# Side-chain replacements in a minibinder against nucleoside diphosphate kinase

Target, nucleoside diphosphate kinase: MSQTERTFIAIKPDGVQRGLVSNIIGRFEKRGYKLVAIKLVQATEALLNEHYAEHVGKPFFPKMCNFMMSGPIVAMVWEGKDVVKQGRKMLGATNPQDSDMGTIRGDFGIDLGRNVCHGSDSVASAEREIKIWFNENEIVNWSANQSIWIYE

Starting minibinder: EEEDEDESEDEDLTEEEKQAIKDELLEMLADVEENSDEDGEGSGKNRKISEKQKEDLEYMLFEAEHEGDLRSARKFFKKVLGIN

In silico complex, binder last:
Amino acid sequence: MSQTERTFIAIKPDGVQRGLVSNIIGRFEKRGYKLVAIKLVQATEALLNEHYAEHVGKPFFPKMCNFMMSGPIVAMVWEGKDVVKQGRKMLGATNPQDSDMGTIRGDFGIDLGRNVCHGSDSVASAEREIKIWFNENEIVNWSANQSIWIYE
Amino acid sequence: EEEDEDESEDEDLTEEEKQAIKDELLEMLADVEENSDEDGEGSGKNRKISEKQKEDLEYMLFEAEHEGDLRSARKFFKKVLGIN
């Protein structure tokens, strides 16, 4: 059912360096979404070639990879109703200057090139990105006791 | 007049619509690259953008394609290039 929908959310190297990890995790938990995977990861070229597959060979790709490899990333999988679309709303617009206050990018971002985080743009993209960043054994199926207070 | 909230879906672009926006932005980038080599003295629009502004356009397109936020990319392009 829709409550088992999953999305991939990453806190980029700037978000990790700025100490925003606990705030971002807290926003998803307070909204009522269930954390089913998390790790601190140093991205490799191989990983980013898969993640950015449609951009390999484009002029800006090496600069983006250098940024994404410049420090650790917090990779996460969140589960819940409509979490792909709602996750994107919680992150805000790609350009922080266009992001509403209350969103992660609107509250914490200023520059386009330092926009804190990434979230999957569709269910299909989420499934692909989860498989790129996580092995199946790193994803945990568990029941949240609070579900009856979040879902009617 | 009825409320048409359900008919105005920013985030529900079809793949064909996404491709059309991508093509529009790529054309704008091609025009910028061609004109920047000629001192930007053509009779068109969007002359004399800086190398930094050009990089910002390329970055915005890259991120927006990956994040599925092409409408924001188009808005950004129009702002940088001075198009209404």

All structures and binding outcomes here were computed, not measured.

## The binder's loops

Round 1 made E11Y at a loop glutamate that grazed target Lys85 and Lys89. The replacement likely left the binder neither tighter nor looser than its parent, the starting design. Tyr11 lay against target Arg88 and Lys89, apparently too peripheral a contact to matter, and was not kept.

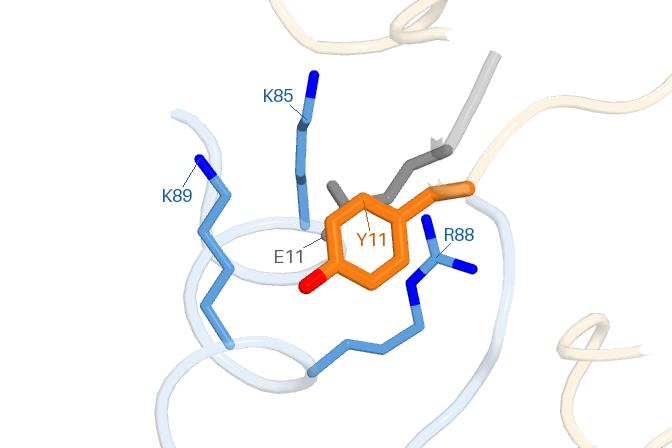
E11Y near target Lys85, Arg88 and Lys89, with the old side chain gray, the new one orange and target residues blue. Each close-up shows one of several predicted models, with close polar atoms joined by dashes; a bond that most other predictions lack is treated as absent in the text.

Round 2 made R47K at a loop arginine with no lasting target contact. Binding was predicted to be unaffected. The lysine also stayed clear of the target, and the parent was retained.

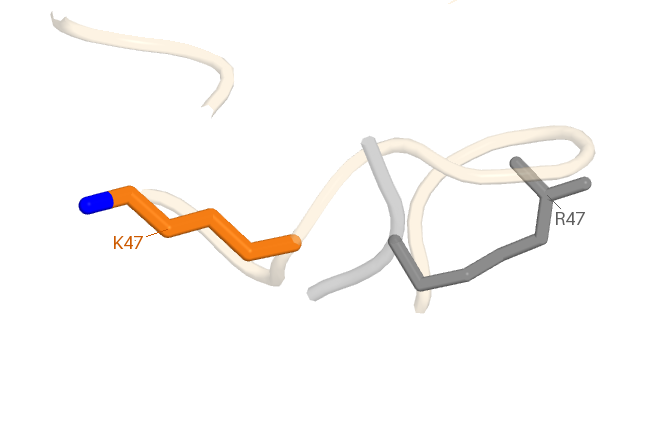
R47K, with no target residue close enough to draw.

## Helix 2 and its neighbours

In round 3, M60Y replaced a helix 2 methionine resting on target Thr94, Asn95 and Leu112. The expected effect on affinity was detrimental. Tyr60 touched the same residues, so the contacts did not explain the loss, though a rigid ring may have fitted less well than a flexible chain.

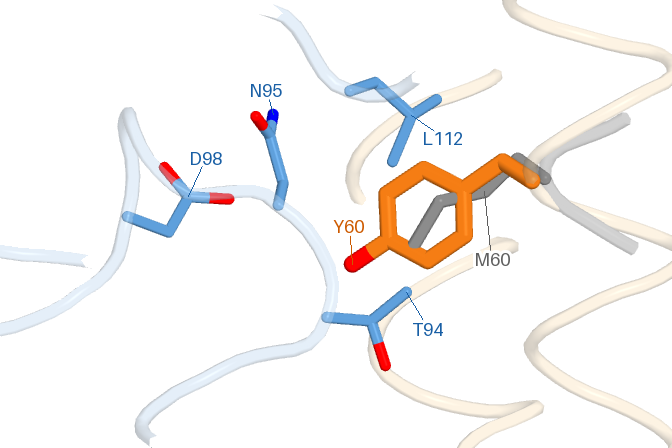
M60Y with target Thr94, Asn95, Asp98 and Leu112.

Round 4 made E67P at the end of helix 2, where the glutamate had a backbone hydrogen bond with target Arg88, a hydrogen bond to Thr94 and a salt bridge to Arg105. The replacement compromised predicted affinity. Pro67 held none of these contacts and the binder shifted, plausibly because proline lacks a carboxylate and constrains the backbone.

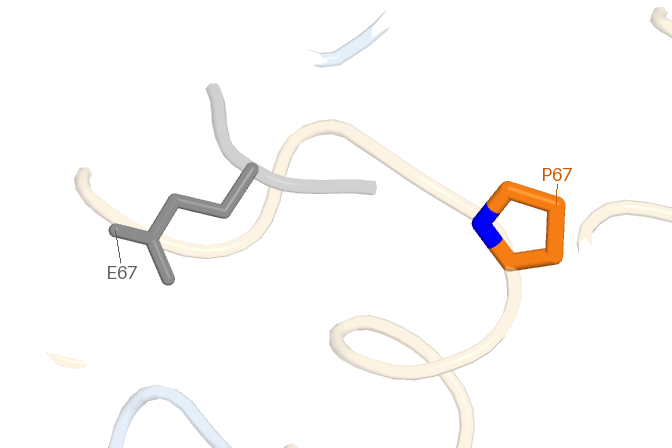
E67P, with the old binder laid onto the new pose and no target residue close enough to draw.

Round 5 made E63L in helix 2, where the glutamate paired with target Lys12 and touched Met64. Modelled affinity seemed to stay where it was. Leu63 gave up the salt bridge but met target Met64, Thr94 and Leu112, so nonpolar contact may have compensated. The parent was unchanged.

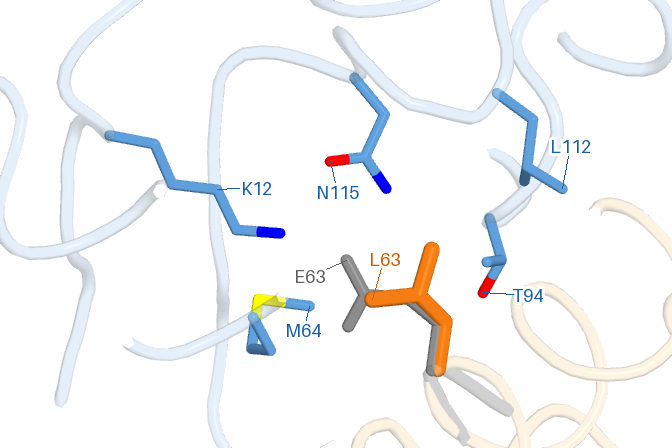
E63L with target Lys12, Met64, Thr94 and Leu112.

In round 6, F76Y replaced a helix 3 phenylalanine lying on target Leu112. It did not alter the predicted association. Tyr76 kept that contact, suggesting that the added hydroxyl contributed little, and it was not adopted.

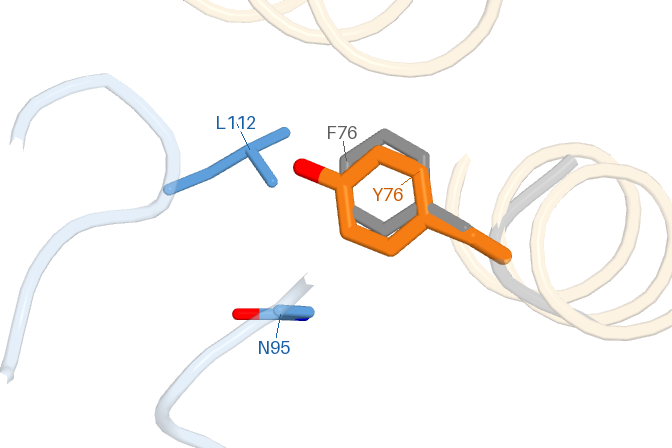
F76Y beside target Asn95 and Leu112.

## Around the end of helix 2

Round 7 combined E11K with E65K. Binder Glu11 had brushed target Lys85 and Lys89, while Glu65 in helix 2 touched target His55 and paired with Lys58. The pair likely made a looser binder than the parent. Lys11 had no stable contact, and Lys65 remained on target His55 but put a positive charge beside Lys58. Repulsion was a plausible cause, though neither replacement was tested alone.

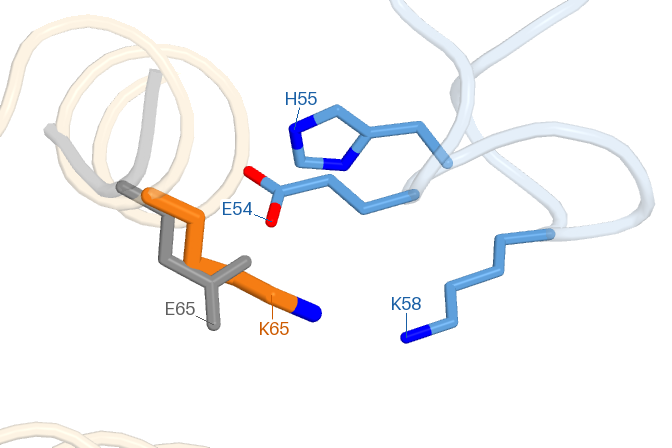
E65K with target Glu54, His55 and Lys58.

Round 8 combined E67Y with D69H. Binder Glu67 had engaged target Arg88, Thr94 and Arg105, and Asp69, in the following loop, hydrogen-bonded to target Thr94, including its backbone. Binding would probably be compromised, and the complex could not be modelled with confidence. Exchanging both carboxylates for rings may have disrupted this polar network, but the new contacts were unknown.

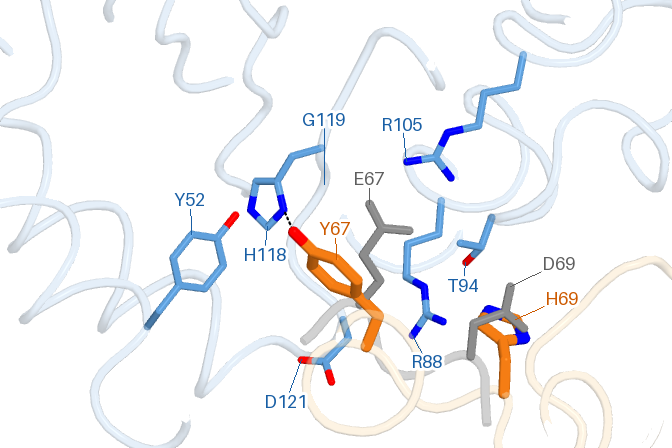
E67Y and D69H with target Arg88, Thr94, Arg105 and His118.

Round 9 combined E67D, at the same glutamate, with S72R, at a helix 3 serine that only skimmed target Ala93. The expected effect on affinity was beneficial. Asp67 preserved the links to target Arg88, Thr94 and Arg105, while Arg72 settled against Ala93. A shorter acid, a longer reach from helix 3, or both could have helped. This design became the parent.

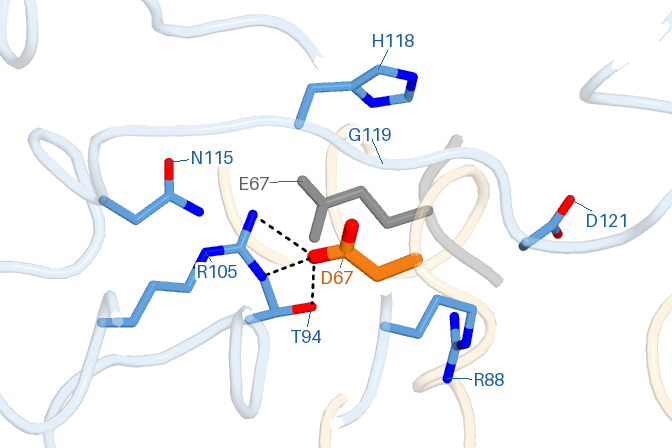
E67D with target Arg88, Thr94, Arg105 and Asn115.

## Along the helices

Round 10 made E58T and A64L in helix 2, where Glu58 lay on target Phe60 and Ala64 was in faint contact with Thr94. The pair severely compromised predicted affinity. Thr58 still touched target Phe60, Leu64 just reached Asp121, and binder Asp69 stopped resting against Thr94. Leucine may have crowded that region, or β-branched threonine may have weakened the helix.

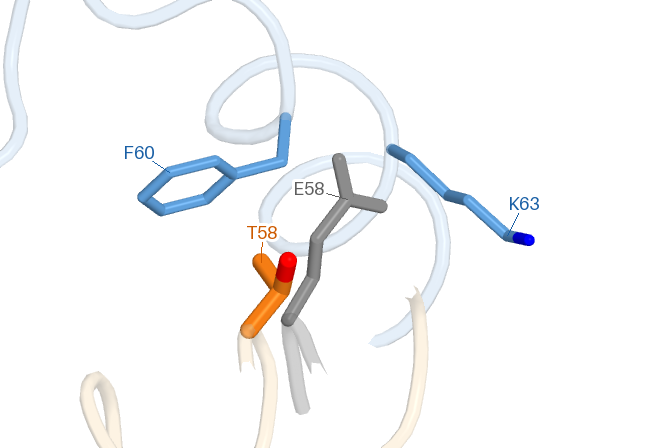
E58T with target Phe60 and Lys63.

Round 11 combined E33G, at a helix 1 glutamate without steady target contact, with E55L, at a helix 2 glutamate paired with target Lys63. Modelled affinity appeared lower. Gly33 made no contact, and Leu55 touched target Lys63 without balancing its charge. Either the missing salt bridge or glycine's loosening of the helix could have been responsible.

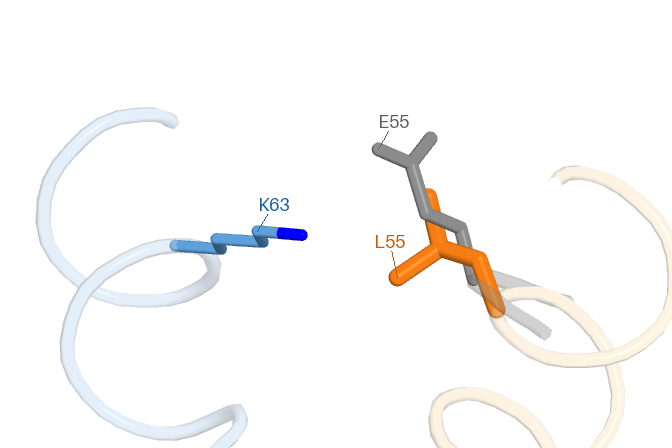
E55L beside target Lys63.

In round 12, H66M replaced a helix 2 histidine that touched target Tyr52 and His55 in the parent. It strengthened the predicted association. Met66 sat among target His51, Tyr52 and His118, where a flexible, nonpolar chain probably fitted the rings better. The replacement was carried forward.

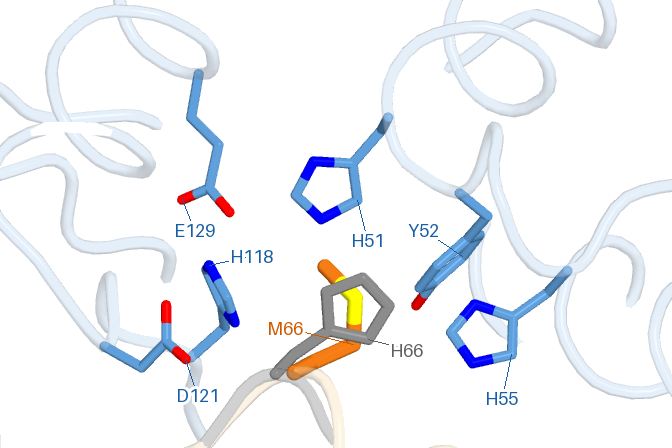
H66M with target His51, Tyr52, His55 and His118.

Round 13 combined D56I in helix 2 with F76E in helix 3. Binder Asp56 had been at the edge of target Leu112, and Phe76 lay against it. The pair likely made a much looser binder. Ile56 remained marginal, while Glu76 lost target Leu112 and came near the like-charged Asp98. Since tyrosine had been tolerated, trading a ring for an acid was the likelier cause, although it was not isolated.

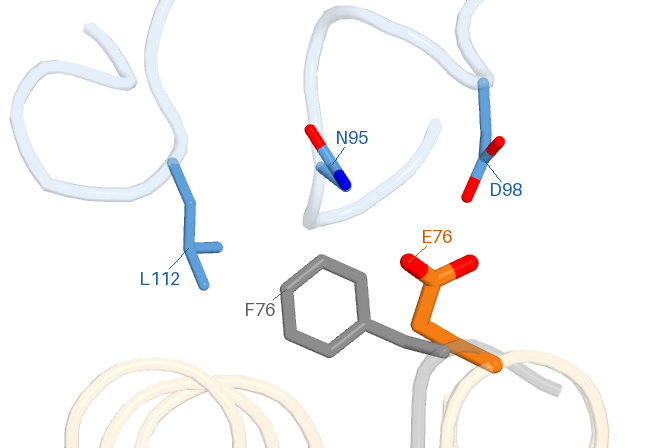
F76E with target Asn95, Asp98 and Leu112.

## Loops and polar contacts

Round 14 made G44K at a loop glycine with no persistent target contact. Binding would probably be untouched. Lys44 found no partner either, and the parent stood.

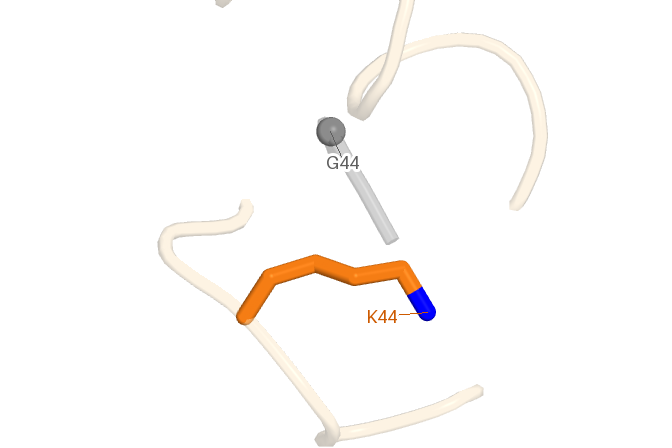
G44K, with the old binder laid onto the new pose and no target residue close enough to draw.

In round 15, D69M replaced the loop aspartate that hydrogen-bonded to and rested against target Thr94. The expected effect on affinity was strongly detrimental, and no reliable binding pose emerged. As a lone replacement, it suggested that Asp69 was an anchor, consistent with the round that included histidine there.

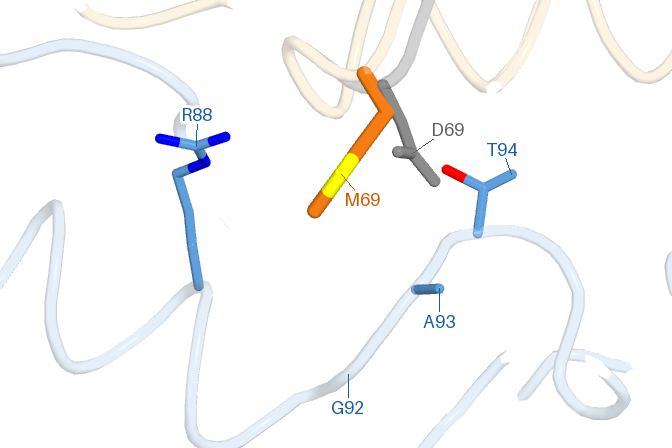
D69M with target Arg88, Gly92, Ala93 and Thr94.

Round 16 made E63D at the helix 2 glutamate paired with target Lys12. The replacement spared predicted affinity. Asp63 kept the salt bridge and added a hydrogen bond to target Asn115, without evident benefit. Together with the leucine result, this suggested a tolerant position, and Glu63 stayed.

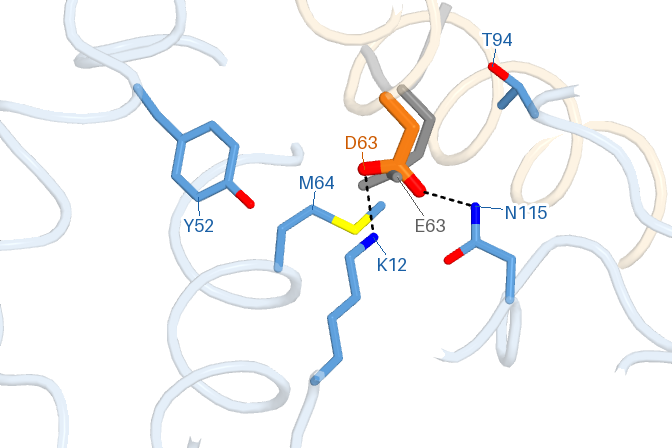
E63D with target Lys12, Tyr52 and Asn115.

## The face toward target Lys58 and Phe60

Round 17 combined L26D with E65T. Binder Leu26 in helix 1 had no regular target contact, while Glu65 now hydrogen-bonded to target His55 and sat near the like-charged Glu54. Modelled affinity appeared higher. Asp26 formed a salt bridge with target Lys58, and Thr65 kept the His55 bond without the charge. Binder Leu29 and Leu61 also met target Phe60, and binder Glu33 met Pro59. Better charge matching and closer packing of helix 1 may both have contributed. Both replacements entered the parent.

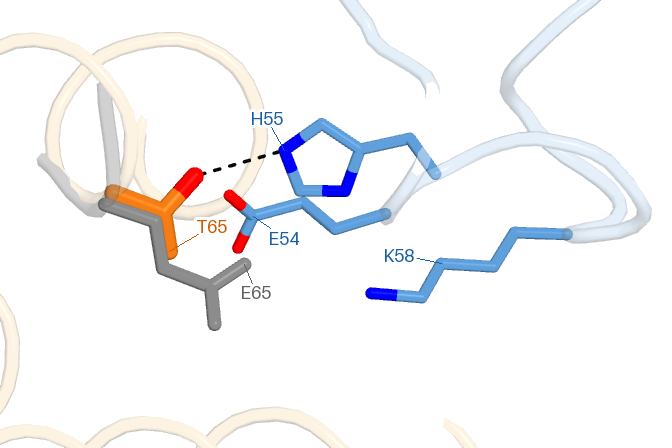
E65T with target Glu54, His55 and Lys58.

In round 18, L29S replaced the helix 1 leucine now touching target Phe60. The predicted association was essentially unaltered. Ser29 lost the contact, as did binder Leu61, suggesting that this packing was dispensable. The parent kept Leu29.

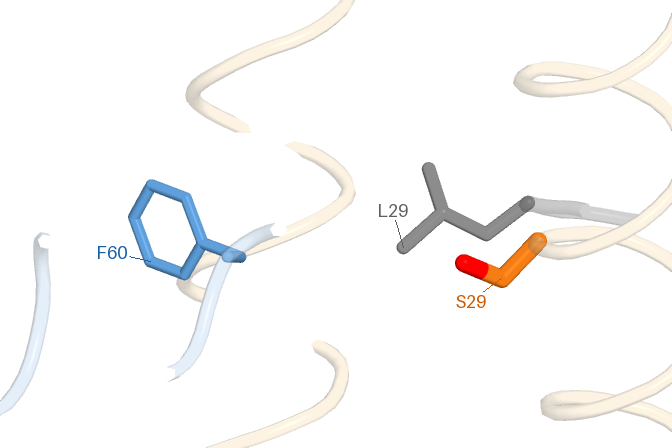
L29S beside target Phe60.

Round 19 made E58V and F62Q in helix 2. Binder Glu58 had touched target Phe60 and paired with Lys63, while Phe62 nestled among target Tyr52, His55, Phe60, Phe61 and Met64. The pair likely gave a looser binder. Val58 kept only target Phe60, and Gln62 only Met64. Emptying the aromatic pocket probably cost affinity, although the lost salt bridge may have too.

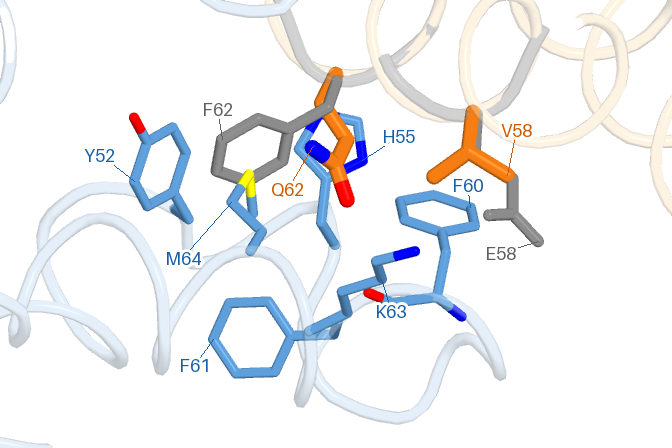
F62Q and E58V with target Tyr52, His55, Phe60, Phe61, Lys63 and Met64.

## The whole interface

The best design came from round 17. It carried L26D, E65T, H66M, E67D and S72R, had a confidently modelled interface and was predicted to bind far better than the start.

Final sequence: EEEDEDESEDEDLTEEEKQAIKDELDEMLADVEENSDEDGEGSGKNRKISEKQKEDLEYMLFEATMDGDLRRARKFFKKVLGIN

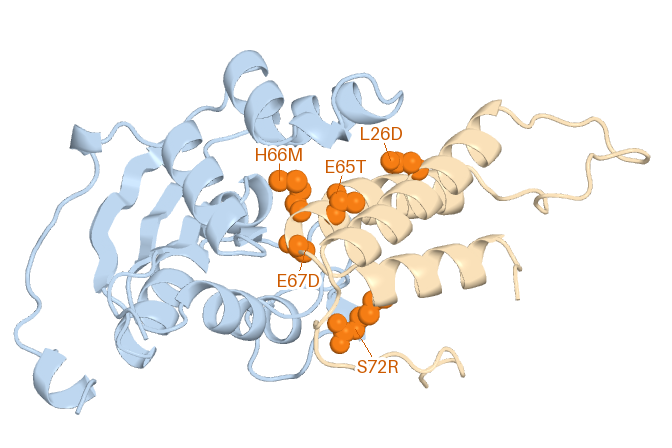
The final complex, with the target pale blue, the binder pale orange and side chains that differ from the start as orange spheres.

The predictions favored an interface built on helix 2 and the loop after it. At binder position 67 they favored an acid facing target Arg88 and Arg105, and at 69 an aspartate hydrogen-bonded to Thr94. They preferred methionine at binder position 66, against target His51 and Tyr52, and at 60, against Leu112. Paired replacements pointed, less firmly, to aromatic rings at binder position 62, in the pocket around target Phe60, and at 76, on Leu112.

On similarly shared evidence, the predictions favored binder acids at 26, 55 and 58 facing target Lys58 and Lys63, a small alanine at 64, a neutral hydrogen-bonding residue at 65 and arginine at 72. Binder positions 29 and 63 were tolerant, and lone replacements at 11, 44 and 47 offered nothing. The predictions argued against removing the carboxylates at binder positions 67 and 69, putting tyrosine at 60, or placing like charges beside target Lys58 and Asp98.